# Editing a minibinder against a four-helix bundle copper-binding protein from Cohnella candidum

Target sequence: MDDAALQNCIRECMQCVQACNRCYYSCLNEEDPGMMKDCIRLDRECASICFYAADALSRGTPFSASIAELCAQICDACGEECARHEHEHCKRCAEVCRSCAEACRRIAAPAA

Starting binder: SSEAEEFIRLVREIEEKVAKLSPEQRKEFYRYVDDLHASGKLSALEIVREALRFAEEMLRRNQ

Here is the predicted structure of the unmutated complex.
């Protein structure tokens, strides 16, 4: 596995934790949080898996490919949901989730 | 609970069990997990469920 790709994935995951947690908090403070319920749920799930991924990848887990695959799938789901909203925190979260998913897929894929 | 929570819980349990394996058993375990991933047939969650089963089996051999 490419070490530079691994280190980048760890950085992307930590950035994604921050973006998703900020988005989560901002969604709860919207005038109608009920309209944001899917964002709220997916932000929490995405932040949770990304935080775990950064920790586990840093420790040299034997499950790096599986963790990255799941993390990418959840980041896609969160990013897709956030992209459906016009709030700035949603747009930012969607961008960060997309970047993180791409980084995760680079380390989930078999070596070329 | 969510798929992420289940996945995380399973991997942590595996880590606890793998820590009890001999160095030779750990090599065998990691090879097995690599083979599961390389097969392309299993989801991430299915891989960790099978890996847990295998780790438990290896520990039973030590008893």
């Amino acid at each position: 596995m490419d070490d530079a790709a691994l280190q980048n994935c760890i950085r992307e995951c930590m950035q994604c934790v921050q973006a998703c947690n900020r988005c989560y908090y901002s969604c709860l403070n919207e005038e109608d949080p009920g309209m944001m319920k899917d964002c709220i749920r997916l932000d929490r799930e995405c932040a949770s898996i990304c935080f775990y991924a950064a920790d586990a990848l840093s420790r040299g887990t034997p499950f790096s490919a599986s963790i990255a695959e799941l993390c990418a799938q959840i980041c896609d789901a969160c990013g897709e949901e956030c992209a459906r909203h016009e709030h700035e925190h949603c747009k930012r979260c969607a961008e960060v989730c997309r970047s993180c998913a791409e980084a995760c897929r680079r380390i989930a894929a078999p070596a070329a | 609970s969510s798929e992420a929570e289940e996945f995380i819980r399973l991997v942590r349990e595996i880590e606890e069990k793998v820590a009890k394996l001999s160095p030779e058993q750990r090599k065998e375990f990691y090879r097995y997990v690599d083979d599961l991933h390389a097969s392309g047939k299993l989801s991430a969650l299915e891989i960790v469920r099978e890996a847990l089963r295998f780790a438990e089996e290896m520990l039973r051999r030590n008893q």

All structures and binding effects described here were computed, not measured.

## D35G

The binder's D35, in helix 2, had no steady target contact. Glycine there was predicted to leave binding about the same. The design could not be placed reliably on the target, and the starting binder remained the baseline.

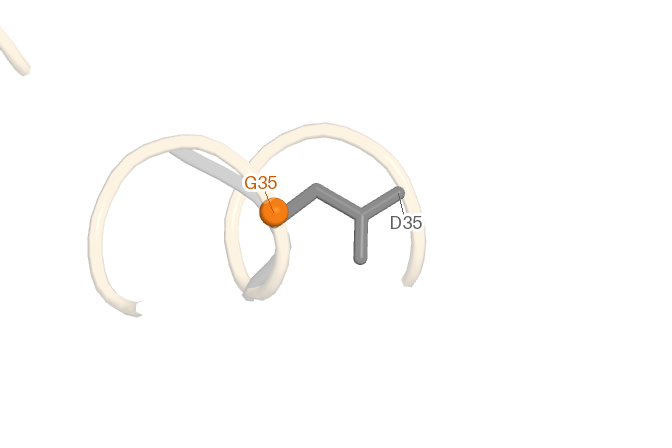
D35G, with no target residue near enough to draw; close-ups show old side chains in gray, new ones in orange and target residues in blue. Only one of the repeated predictions is pictured each time, with dashes for its possible hydrogen bonds; some don't hold up in repeat predictions, and the text doesn't count them.

## F7Y + V33L + H37F

F7, in helix 1, rested against the target's S66, I67 and L70. In helix 2, V33 touched target F63, while H37 met A65 and hydrogen-bonded to the A108 backbone. The design was a poorer predicted binder, with no dependable pose. Phenylalanine cannot make histidine's hydrogen bond, but any of the edits could have been responsible.

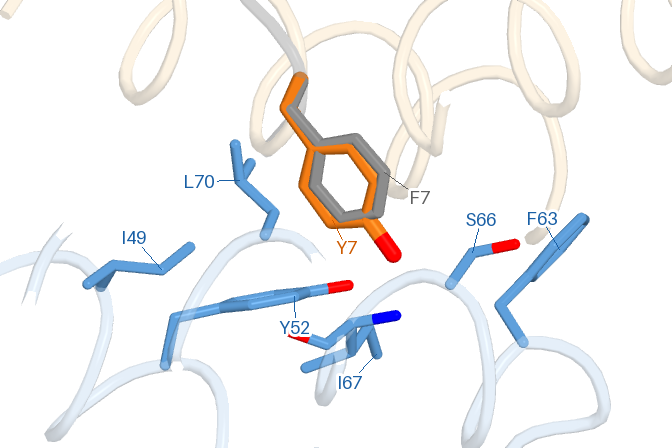
F7Y overlaid on the baseline pose, near target S66, I67 and L70.

## I14Q + E15R + Y30K

I14 lay against the target's F63, E15 formed a salt bridge with R59, and Y30 covered P62. These edits were expected to reduce affinity. The docking was uncertain, though a positive charge facing R59 and more polar side chains over a nonpolar loop are plausible liabilities.

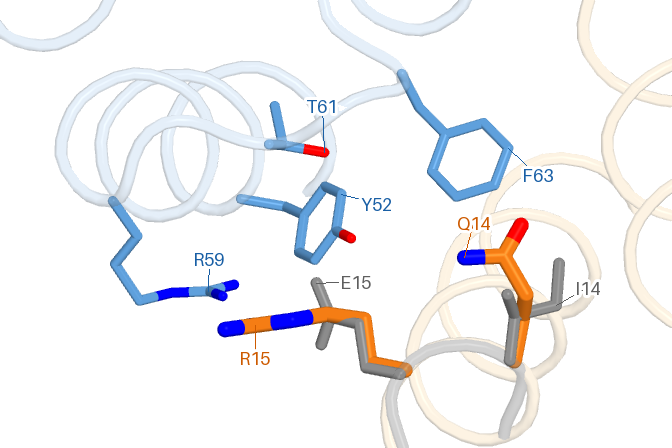
E15R and I14Q overlaid on the baseline pose, near target R59 and F63.

## I8Y + A44W

I8 contacted the target's I49 and Y52, and A44, in helix 3, sat against S66. The pair was predicted to impair binding. No trustworthy pose emerged; one or both aromatic rings may have been too bulky.

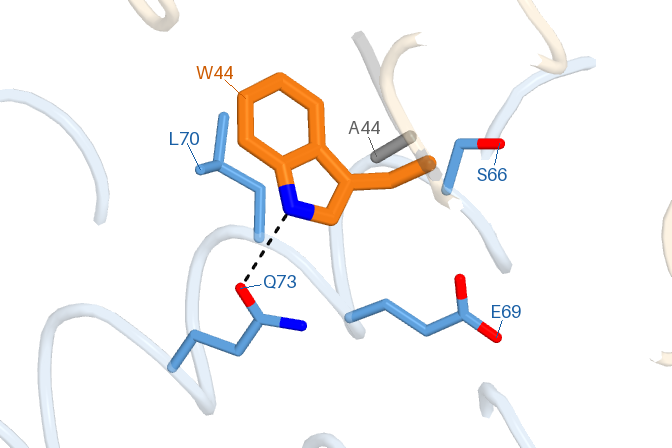
A44W beside target S66, E69 and L70.

## R12K + E15R + I47F

R12 only grazed the target's Y52, as I47 did S66, while E15 paired with R59. The combination was expected to hurt. Its placement was unreliable, but turning the salt bridge into a like-charge pair was again a possible cause.

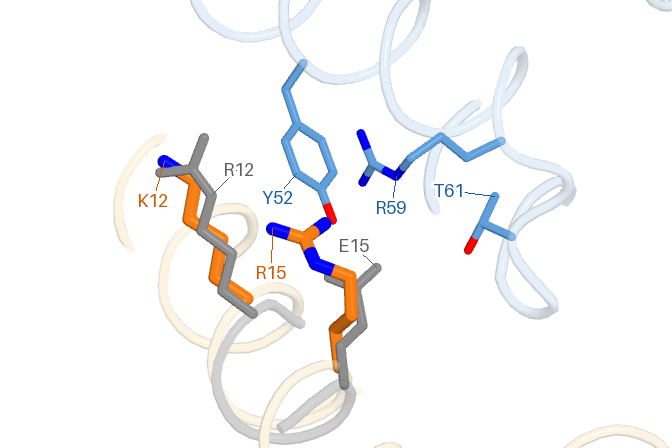
E15R and R12K near target Y52 and R59.

## F7A + E15K + V33T

F7 covered the target's S66, I67 and L70, E15 bridged to R59, and V33 met F63. Predicted affinity fell, and the binding geometry was unresolved. Lysine, like arginine, could repel R59, although losing nonpolar surface at positions 7 and 33 might have mattered as much.

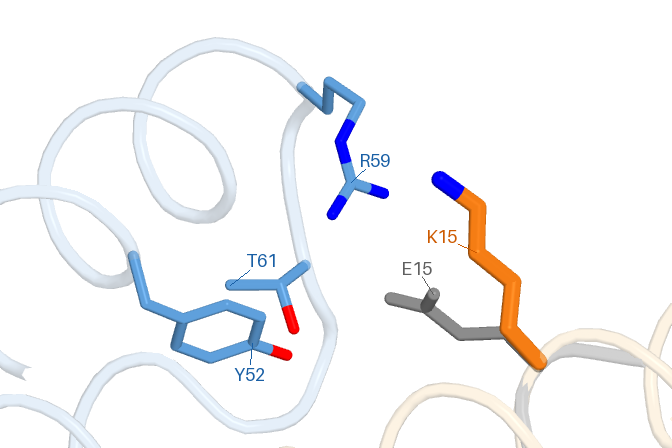
E15K overlaid on the baseline pose, near target R59.

## F7W + F29P

F7 lay on the target's S66, I67 and L70, and F29 on F63. This was a poorer predicted binder, without a credible docking. Proline inside a helix removes a backbone hydrogen bond and may have distorted helix 2, so tryptophan could not be judged separately.

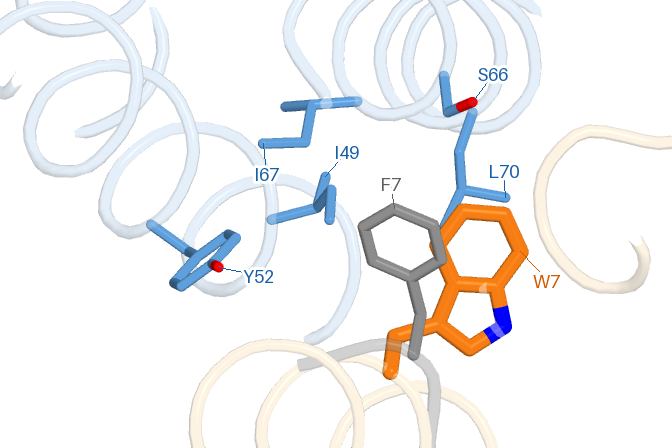
F7W overlaid on the baseline pose, near target I67 and L70.

## A4V + A44P

A4, early in helix 1, touched the target's E45 and I49, and A44 touched S66. The edits were expected to enhance affinity greatly, and the design became the baseline.

V4 kept alanine's partners and reached target I74, while P44 spread across S66, E69 and L70. Binder E3 lost contact with L70, and I8 with I49. Modestly larger nonpolar side chains probably filled spare room, and proline is usually tolerated at the start of a helix, where position 44 sits. Neither edit was tested alone.

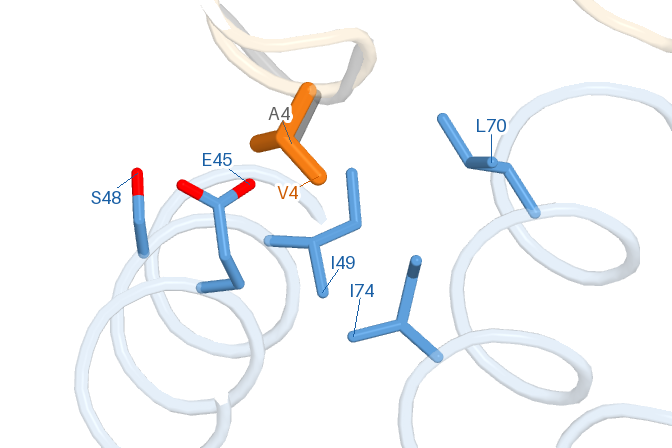
A4V among target E45, I49 and I74.

## V4Y + V11I + I47L

V4 contacted the target's E45, I49 and I74, V11 met Y52 and F63, and I47 brushed S66. Predicted binding hardly moved, so the baseline stayed.

Y4 traded target I49 for S48, I11 added I67, and L47 reached F63. These positions seemed to accommodate the changes, but the new contacts brought no net benefit.

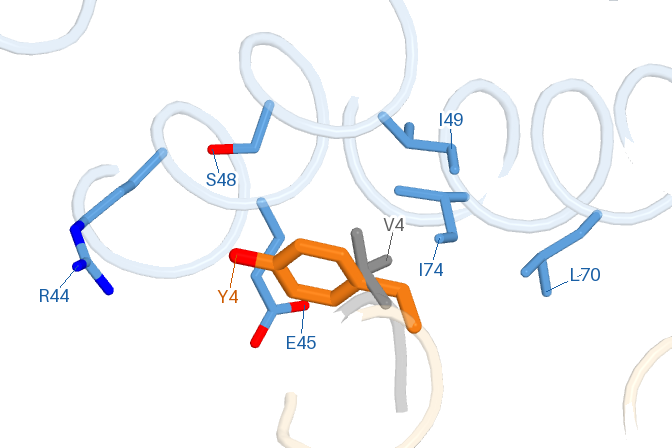
V4Y near target E45, S48 and I74.

## F7L + V11Y + V48Y

F7 sat on the target's S66, I67 and L70, V11 on Y52 and F63, and V48 on F63. The set was predicted to impair binding.

The binder adopted a different pose. L7 touched target M14; Y11 met M14, V17 and F51 and hydrogen-bonded to N21; and Y48 lay against M14 and Q18, bonding to the M14 backbone. Tyrosines in place of valines may have left too little room for F63 in the original arrangement.

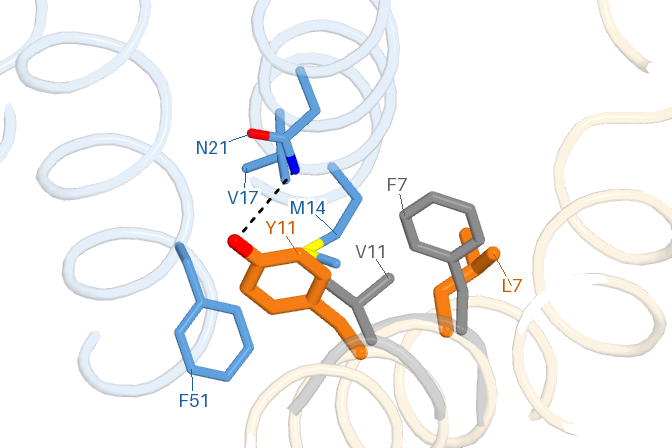
V11Y and F7L near target M14, V17, N21 and F51, with the old binder overlaid on the new pose.

## H37Q

H37 leaned on the target's A65 and hydrogen-bonded to the A108 backbone. Glutamine made a far better predicted binder and was carried into the baseline.

Q37 hydrogen-bonded to the backbones of target P62 and S66 and to the S66 side chain, while touching F63 and A65. Binder E3 also regained L70. The flexible amide can donate and accept hydrogen bonds at once, which probably suited the exposed backbone where this target loop enters a helix. Here the gain belonged to a single edit.

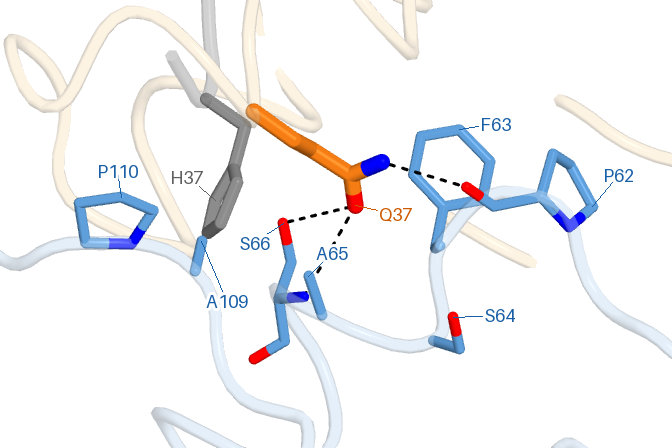
H37Q beside target P62, F63, A65 and S66.

## E3A + S43G

E3 touched the target's L70, while S43, in the loop before helix 3, had no steady partner. The edits were expected to make little difference and were not kept. Neither new residue held a contact, suggesting that the one between E3 and L70 was dispensable.

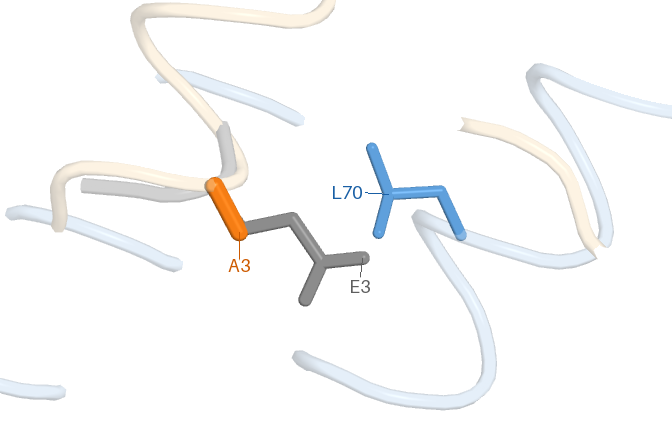
E3A near target L70.

## S2G + I8E + V11F

S2 skimmed the target's E45, I8 touched Y52, and V11 met Y52 and F63. The design was expected to reduce affinity sharply.

G2 had no steady contact, and binder E3 lost L70. E8 stayed on target Y52 and hydrogen-bonded to S48, while F11 added A56 and I67 to valine's partners. Partly burying a charge or wedging in a large ring may have cost more than these new contacts returned.

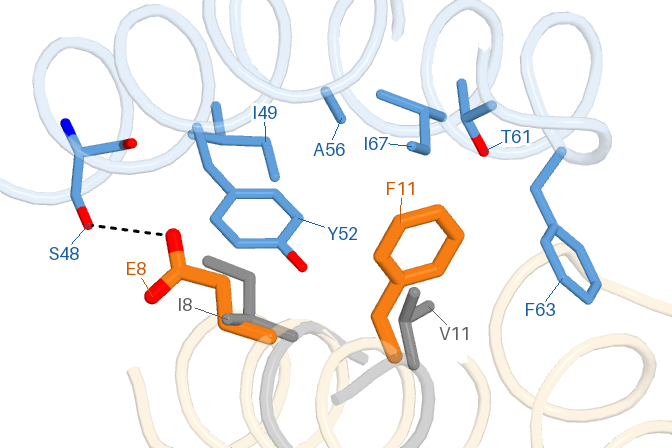
V11F and I8E near target S48, Y52, F63 and I67.

## K17I + V48A

K17, in helix 1, had no steady target contact, whereas V48 pressed on the target's F63. The pair was expected to hurt.

Neither I17 nor A48 held a contact, and binder E3 came off L70. Alanine was probably too short to support the F63 ring.

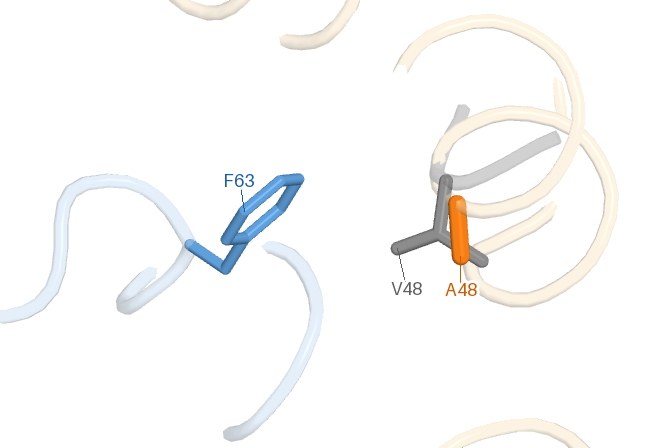
V48A near target F63.

## I8A + V48L + A51Y

I8 rested on the target's Y52, and V48 and A51 both bordered F63. The result was a much poorer predicted binder, with no reliable pose. Larger side chains might have crowded out F63, and alanine might have left Y52 uncovered.

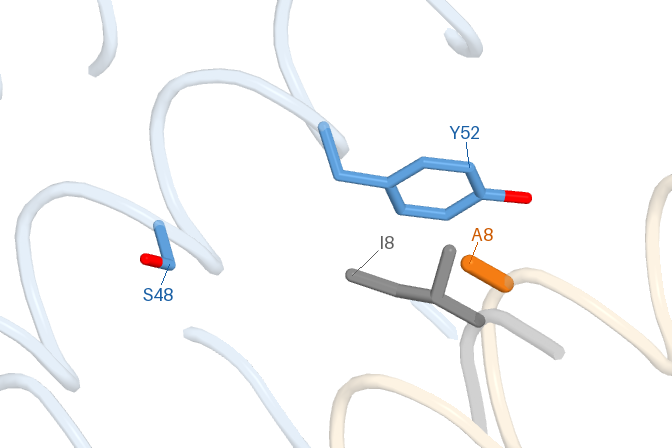
I8A near target S48 and Y52.

## V4T + L42F + I47A

V4 contacted the target's I49 and I74, loop residue L42 had no steady partner, and I47 grazed S66. Expected affinity was essentially unchanged, and the baseline stood.

T4 retained only target I49, F42 stayed uninvolved, and A47 still brushed S66. Contact with Y52 passed from binder V11 to F7. Threonine's valine-like shape may explain the tolerance at position 4.

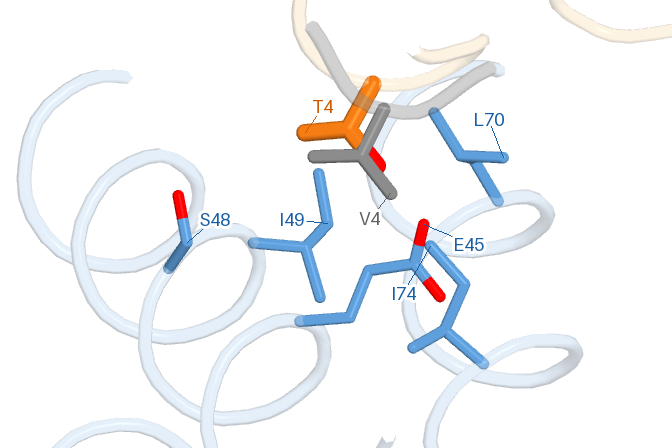
V4T near target I49 and I74.

## Y30A + Q37S

Y30 covered the target's P62, and Q37 hydrogen-bonded to P62 and S66 while touching F63 and A65. These edits were predicted to impair binding severely, and the docking became uncertain. Serine was probably too short to reproduce glutamine's bonds, but removing the ring over P62 could also have contributed.

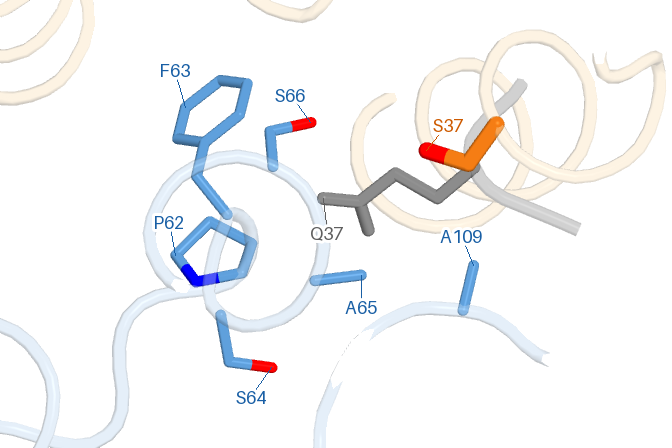
Q37S near target P62, A65 and S66.

## E3V + E6R + S43K

E3 lay against the target's L70, while E6 and S43 had no steady partners. The combination was expected to help, and it became the baseline.

V3 only brushed L70, and neither R6 nor K43 held a contact, so their contacts did not explain the gain. The binder's more positive charge may have suited acidic target residues such as E45 and E69, but that was untested.

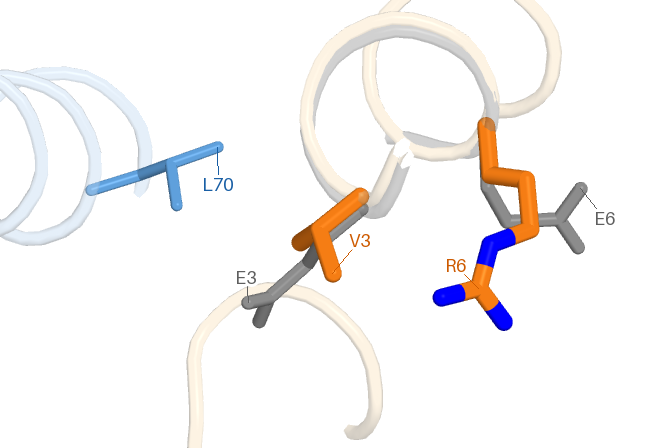
E3V and E6R near target L70.

## K17I

K17 had no steady contact with the target. Isoleucine alone was predicted to be about neutral, made no steady contact either, and was not kept. Although the baseline had since changed, this pointed to V48A as the likelier cause of the loss with K17I + V48A.

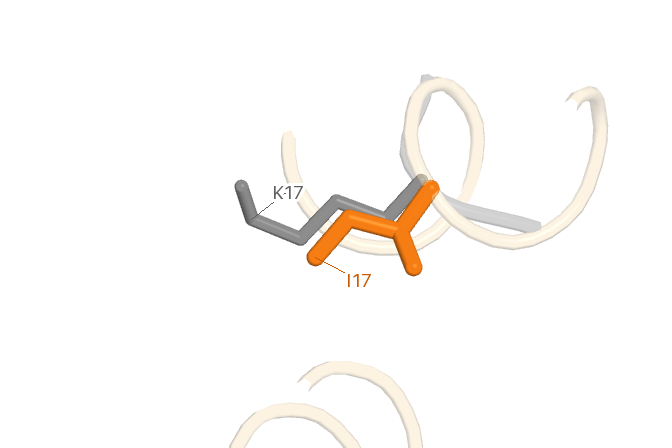
K17I, with no target residue near enough to draw.

## What the target wants from a binder

The best design carried E3V + A4V + E6R + H37Q + S43K + A44P. It was a far better predicted binder than the start, with a confidently modelled interface.

Final binder: SSVVERFIRLVREIEEKVAKLSPEQRKEFYRYVDDLQASGKLKPLEIVREALRFAEEMLRRNQ

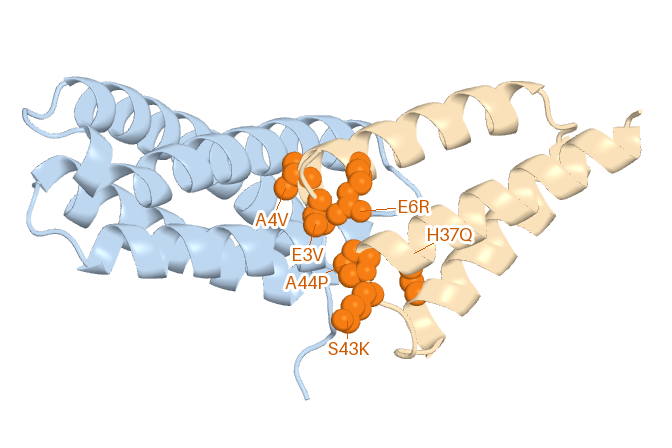
The final complex, with the target in pale blue, the binder in pale orange and side chains that differ from the start as orange spheres.

The predictions favor a snug nonpolar pocket around the target's F63, formed by binder V11, I14, F29, V33, I47, V48 and A51. Position 48 seems to need more than alanine, while designs with aromatic rings at 11, 48 or 51 fared worse, always alongside other edits. Binder F7 covers target S66, I67 and L70, I8 covers Y52, and Y30 covers P62; no design replacing them improved.

The clearest single preference is glutamine at binder position 37, hydrogen-bonding to target P62 and S66. The predictions also favor valine at 4, against I49 and I74, together with proline at 44, against S66, E69 and L70, though position 4 appears fairly tolerant. They support keeping an acid at 15 opposite target R59, and tentatively a more positive surface at the periphery. They argue against a basic residue at 15, a charge at 8, proline inside helix 2, and adding bulk merely to gain contacts.